Nanobody design against a DUF4347 domain-containing protein from Oscillatoriales

Target sequence: MNTLTKFNKNNLFVDFNSDRSTEIAIIDPTIPECDRILNGIKTDTETYILKNQPDAIEQIAKILAKHTEIAALHIISHGSPGTLYLGKTELNNSNIENYKQQLQQWRKALTTNASIILYGCEIAAGNTGNQLLIKLHQLTGAK

Starting nanobody, numbered sequentially like the target: DVQLQASGGGSVQAGGSLRLSCVASQNNFYFPEAGWYRQVPGSQRERVALIKGSRIYYAGSVEGRFTISRDNAKNSIYLQMNNLKPEDSAVYYCRALRYGPYWGQGTQVTVSS

All structures and effects of sequence changes described here come from computational prediction, not measurement.

How does p.Arg55Phe + p.Arg98Gln + p.Pro101Leu compare with the starting nanobody?

Result: Predicted affinity decreases, so the start remains the working design. Arg55 in CDR2 originally hydrogen-bonds to the target's Thr43 and the backbone of Asn39 and Ile41, which phenylalanine's ring cannot do. In CDR3, Arg98 lies against target Ile49, and Pro101 against Tyr48 and Lys66. The variant cannot be placed reliably, so its contacts are unknown, and no single change can be blamed.

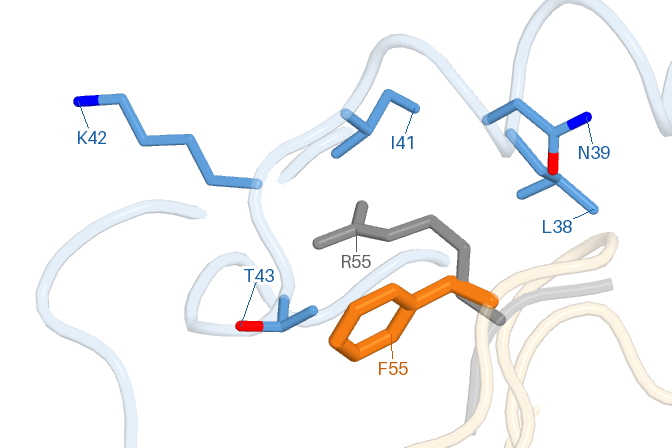
p.Arg55Phe near target Asn39, Ile41 and Thr43, with the old side chain gray, the new one orange and target residues blue. Here and below, any dashes link polar atoms that lie close in one sampled model; some don't hold up in repeat predictions, and the text doesn't count them.

What does p.Tyr30Ile + p.Arg55Phe + p.Tyr99Phe do?

Result: Predicted affinity decreases sharply, and the binding position becomes uncertain. Tyr30 in CDR1 normally hydrogen-bonds to Asp35 and touches Leu38 on a target helix, while Tyr99 in CDR3 rests against target Leu50 and Lys51. Each change removes a polar group, so lost hydrogen bonding is a plausible cause.

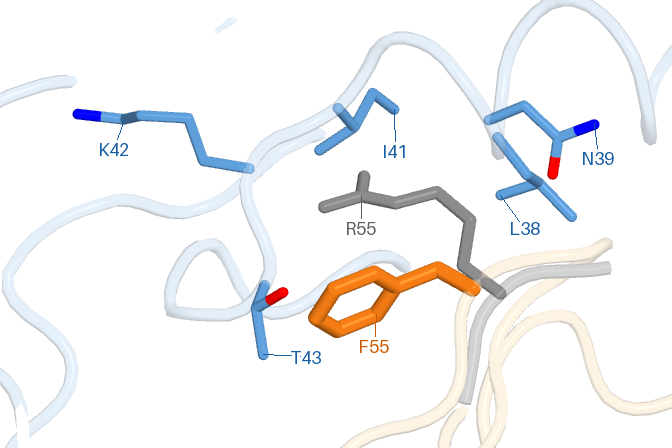
p.Arg55Phe near target Asn39, Ile41 and Thr43, with the variant overlaid on the earlier design's pose.

What is the effect of p.Arg95Tyr?

Result: There is a large decrease in predicted affinity, with no dependable pose. Arg95 in CDR3 forms a salt bridge with Glu46 on a target strand. Tyrosine is uncharged and more rigid, and since this change stands alone, the charge pair probably matters.

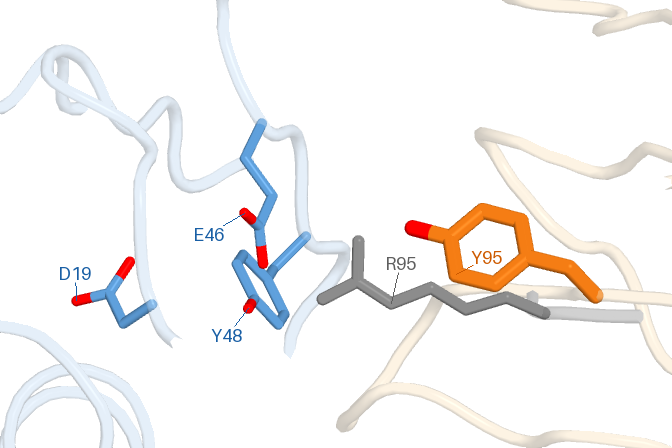
p.Arg95Tyr with target Asp19, Glu46 and Tyr48.

How does p.Leu97Lys fare?

Result: Predicted affinity decreases steeply, and the model settles on no clear arrangement. Leu97 in CDR3 nestles against target Glu46 and Tyr48. Lysine might seem a good partner for the glutamate, but the spot appears to call for leucine's compact hydrophobic shape instead of a flexible, charged chain.

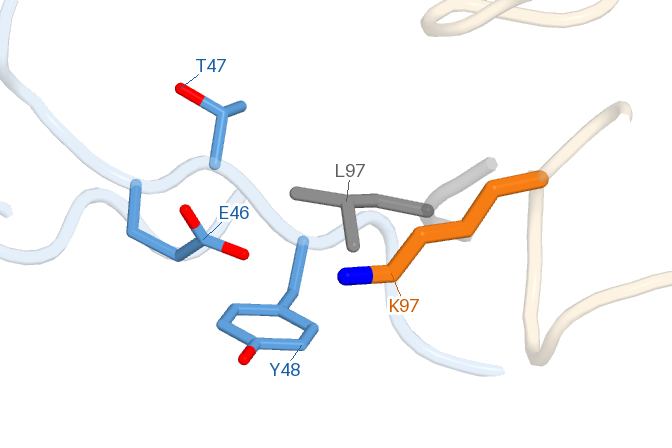
p.Leu97Lys beside target Glu46, Thr47 and Tyr48.

What follows from p.Arg95Tyr + p.Tyr99Phe + p.Gly100Pro?

Result: A large decrease in predicted affinity follows, without a trustworthy pose. Gly100 only grazes target Tyr48 in the working design, and proline would restrict the CDR3 backbone there. Yet p.Arg95Tyr, which removes the charge facing target Glu46, causes a large decrease by itself, so little can be learned about its companions.

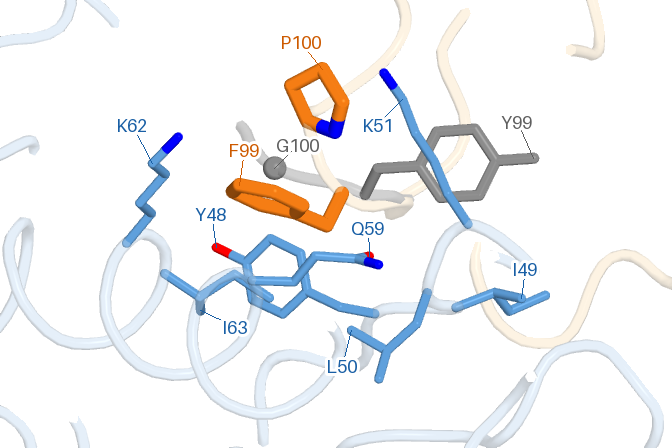
p.Tyr99Phe + p.Gly100Pro near target Tyr48, Ile49, Leu50 and Lys51.

How does p.Glu33Asn + p.Ser54Tyr + p.Tyr99Asp compare?

Result: Predicted affinity decreases greatly, leaving the new contacts unresolved. Beforehand, Glu33 in CDR1 just brushes target residues Thr45 to Thr47, and Ser54 in CDR2 hydrogen-bonds to target Asn39. Tyrosine at 54 may be too bulky, and aspartate at 99 gives up the ring covering target Leu50 and Lys51. Either could contribute.

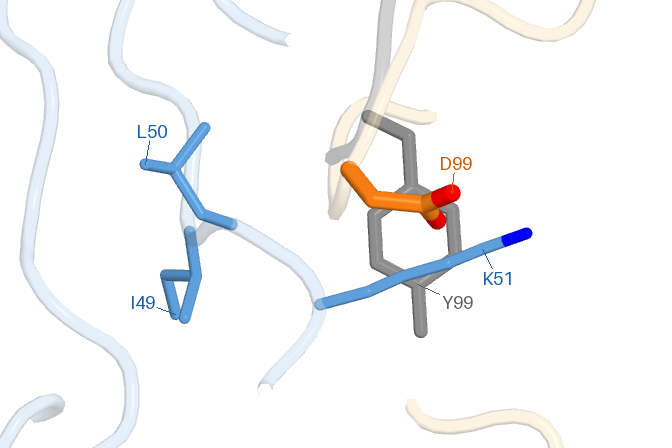
p.Tyr99Asp beside target Ile49, Leu50 and Lys51.

What happens with p.Pro32Val + p.Lys52Tyr + p.Tyr57His?

Result: Predicted affinity decreases, and the placement is doubtful. Pro32 in CDR1 normally fits against target Leu38, Thr47 and Ile49. In CDR2, Tyr57 touches target Thr43, while Lys52 hydrogen-bonds to the backbone of Lys42, Thr43 and Thr45 in a target loop. Lysine's charged tip suits a cluster of backbone carbonyls in a way tyrosine would struggle to copy, though that change is not isolated.

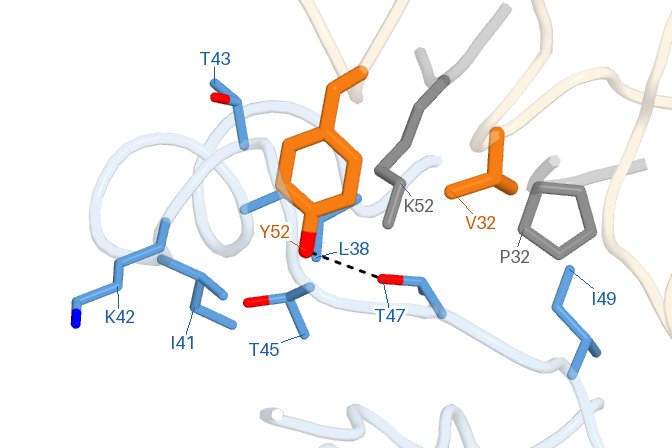
p.Lys52Tyr + p.Pro32Val among target Leu38, Lys42, Thr43, Thr45, Thr47 and Ile49.

What does p.Lys52Phe + p.Arg95Tyr + p.Pro101Leu bring?

Result: It brings a steep decrease in predicted affinity and no credible pose. Phenylalanine cannot supply Lys52's hydrogen bonds to the target loop, and leucine alters the CDR3 residue facing target Tyr48 and Lys66. Again, p.Arg95Tyr could account for the outcome by itself.

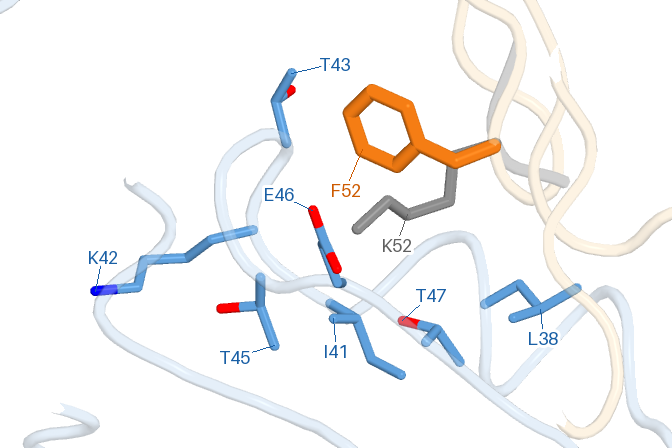
p.Lys52Phe near target Lys42, Thr43 and Thr45, with the variant overlaid on the earlier design's pose.

How does p.Pro32Trp + p.Tyr57Asp + p.Leu97Phe perform?

Result: Predicted affinity decreases by a wide margin, and the orientation on the target is unclear. Large aromatic rings replace Pro32 and Leu97, both already in close contact with the target strand, so crowding is a reasonable guess. Aspartate also replaces the ring lying against target Thr43, with an effect that cannot be separated.

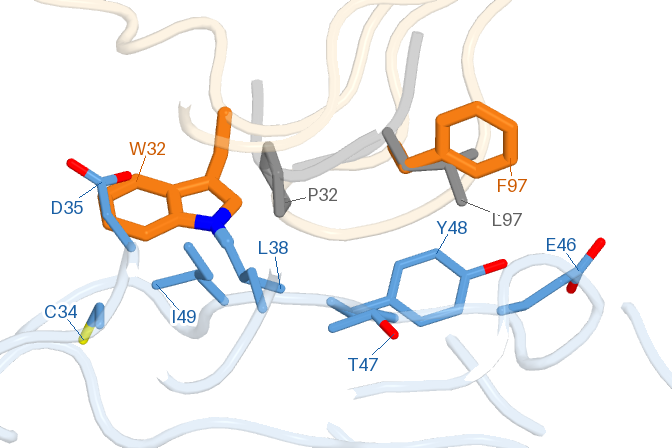
p.Pro32Trp + p.Leu97Phe near target Leu38 and residues Glu46 to Ile49.

What is the outcome of p.Tyr99Phe?

Result: Predicted affinity decreases, and no pose is well supported. Only a hydroxyl is removed, and phenylalanine could in principle still lie against target Leu50 and Lys51. Tyr99 shows no hydrogen bond to the target, so the contacts do not explain this result.

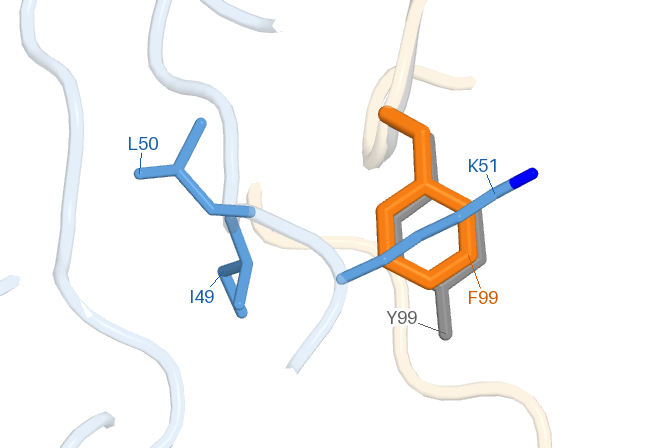
p.Tyr99Phe near target Ile49, Leu50 and Lys51, with the variant overlaid on the earlier design's pose.

How does p.Glu33Gln fare?

Result: Predicted affinity increases, and this variant becomes the working design. Where the binder's Glu33 only skimmed the target strand, Gln33 hydrogen-bonds to the backbone of Thr47. Binder Lys52 also gains contact with target Leu38. Removing a negative charge near target Glu46 may help CDR1 settle against the strand, at least in this sequence context.

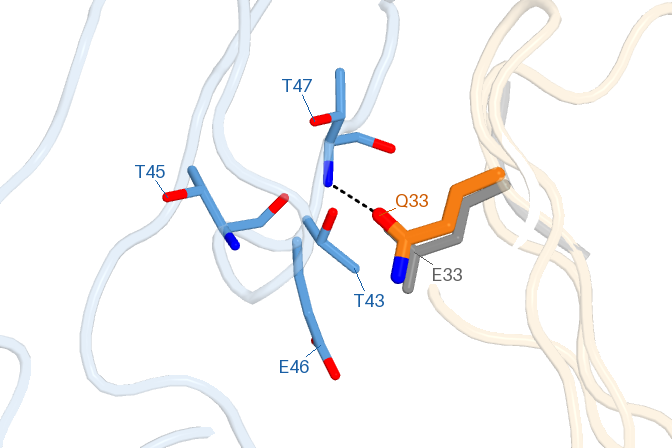
p.Glu33Gln beside target Thr45, Glu46 and Thr47.

What happens when p.Pro32Tyr + p.Ser54Asn + p.Pro101Asp is added?

Result: Against the new working design, predicted affinity decreases sharply, with no reliable placement. Tyrosine may crowd Pro32's site by target Leu38, Thr47 and Ile49. Asparagine enlarges Ser54, which now touches target Asp35 as well as bonding to Asn39, and aspartate puts a charge where Pro101 meets target Tyr48 and Lys66. Their shares of the loss are unknown.

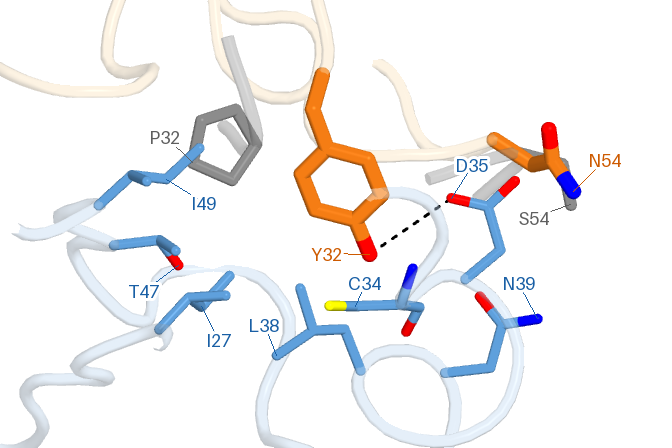
p.Pro32Tyr + p.Ser54Asn near target Asp35, Leu38, Asn39, Thr47 and Ile49.

What does p.Phe29Leu + p.Arg98Leu + p.Pro101Ala do?

Result: Predicted affinity increases, and all three changes join the working design. Leu98 gives up the salt bridge that Arg98 was making with the target's Glu33, but keeps both the backbone hydrogen bond and the packing with target Ile49, a natural partner for leucine. Ala101 loses target Lys66 and only grazes Tyr48, which binder Pro32 now reaches. Position 29 in CDR1 has no lasting target contact before or after.

Elsewhere, binder Tyr30 loses touch with target Glu33, and binder Ser54 with target Asp35. A better hydrophobic fit along the strand might outweigh these losses, but the contacts give no clear explanation, and no one change earns the credit.

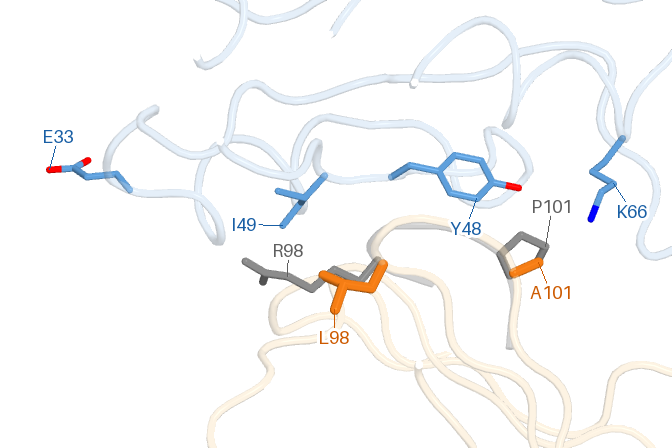
p.Arg98Leu + p.Pro101Ala with target Glu33, Tyr48, Ile49 and Lys66.

What is the effect of p.Tyr30Thr + p.Leu97Ile + p.Leu98Ile?

Result: Predicted affinity decreases, so none is kept. The short Thr30 loses tyrosine's hydrogen bond to target Asp35 and its contact with Leu38. Ile97 still meets target Glu46 and Tyr48, whereas Ile98 retains the backbone bond to target Ile49 but no longer packs against it. Binder Pro32 also loses target Tyr48. Weaker contact with both helix and strand probably underlies the decrease.

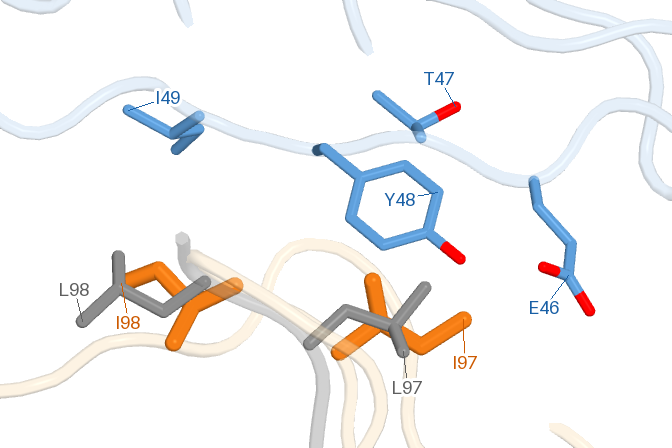
p.Leu97Ile + p.Leu98Ile along target residues Glu46 to Ile49.

How does p.Gln33Glu compare?

Result: Predicted affinity is essentially unchanged, and the working design keeps Gln33. The restored glutamate hydrogen-bonds to the backbone of target Thr47, as glutamine does. The amide is therefore not required for that contact, and its earlier advantage seems to depend on the rest of the binder.

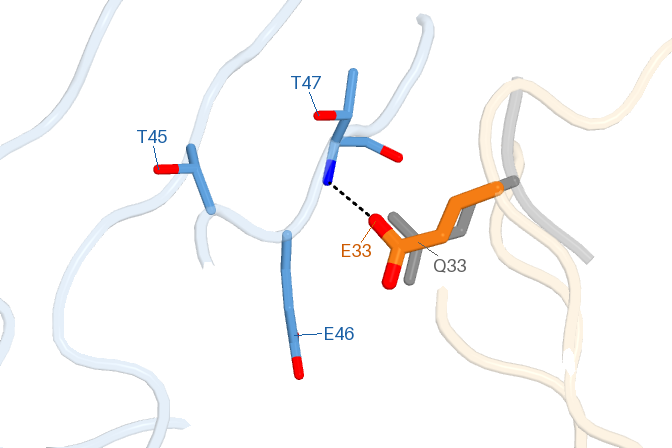
p.Gln33Glu beside target Thr45, Glu46 and Thr47.

What follows from p.Ser54Thr + p.Ile56Thr + p.Tyr57Asp?

Result: An increase in predicted affinity carries all three CDR2 changes into the working design. Thr54 keeps serine's hydrogen bonds to target Asn39 and adds contact with Asp35, plausibly through its extra methyl group. Position 56 has no persistent target contact with either residue. Asp57 still touches target Thr43 but lacks the hydrogen bond Tyr57 had been making to it, and binder Lys52 stops packing against Thr43.

Thr54 offers the most visible gain, though it is not tested alone. Asp57 also appeared in a variant with much lower predicted affinity, which shows why a group's outcome cannot be assigned to each member.

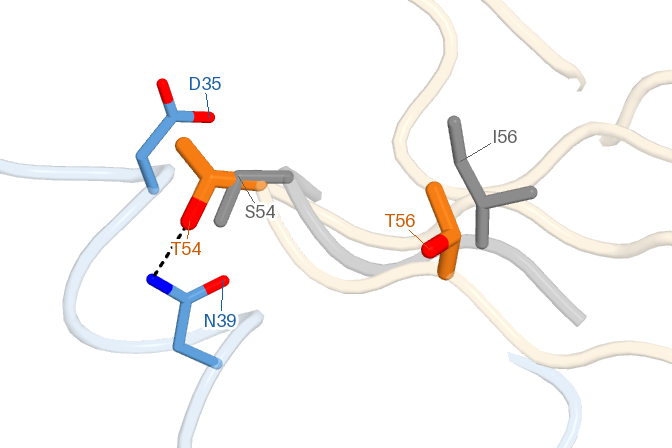
p.Ser54Thr + p.Ile56Thr with target Asp35 and Asn39.

The best design overall carries p.Phe29Leu + p.Glu33Gln + p.Ser54Thr + p.Ile56Thr + p.Tyr57Asp + p.Arg98Leu + p.Pro101Ala. Its predicted affinity is far above that of the start, although the modelled interface is only moderately confident.

Final sequence: DVQLQASGGGSVQAGGSLRLSCVASQNNLYFPQAGWYRQVPGSQRERVALIKGTRTDYAGSVEGRFTISRDNAKNSIYLQMNNLKPEDSAVYYCRALLYGAYWGQGTQVTVSS

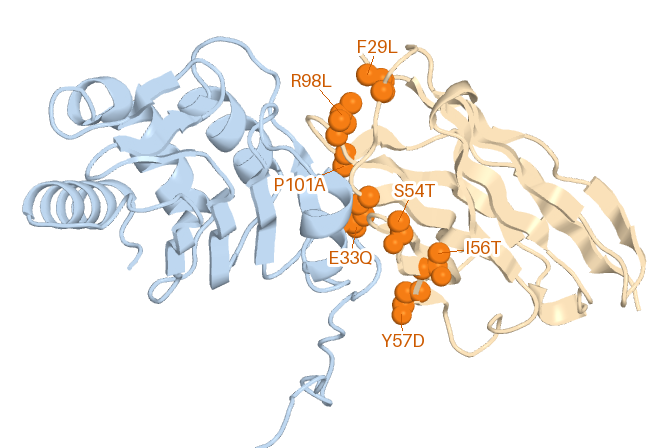
The whole final complex, with the target pale blue, the binder pale orange and side chains that differ from the start as orange spheres.

Along the target's strand, the predictions favor a positive charge at binder position 95 to pair with Glu46, leucine at 97 against Glu46 to Tyr48, and leucine at 98 against Ile49, where the two backbones also bond. Binder Tyr99 covers target Leu50 and Lys51, and either glutamine or glutamate at binder position 33 can bond to target Thr47 in the later context.

At the target's helix and loop, the evidence comes from modelled contacts and grouped changes. It favors binder Tyr30 reaching Asp35 and Leu38, a compact Pro32 between helix and strand, and a small hydroxyl-bearing residue at 54 beside Asn39. Binder Lys52 and Arg55 provide long hydrogen-bond donors for the target's backbone, and framework Arg47 pairs with target Asp44 in the final model.

The clearest things to avoid, each lowering predicted affinity alone, are tyrosine at binder position 95, lysine at 97 and phenylalanine at 99. More tentatively, the predictions disfavor aromatic rings at 32, 52, 54 and 55, and a shorter side chain at 30.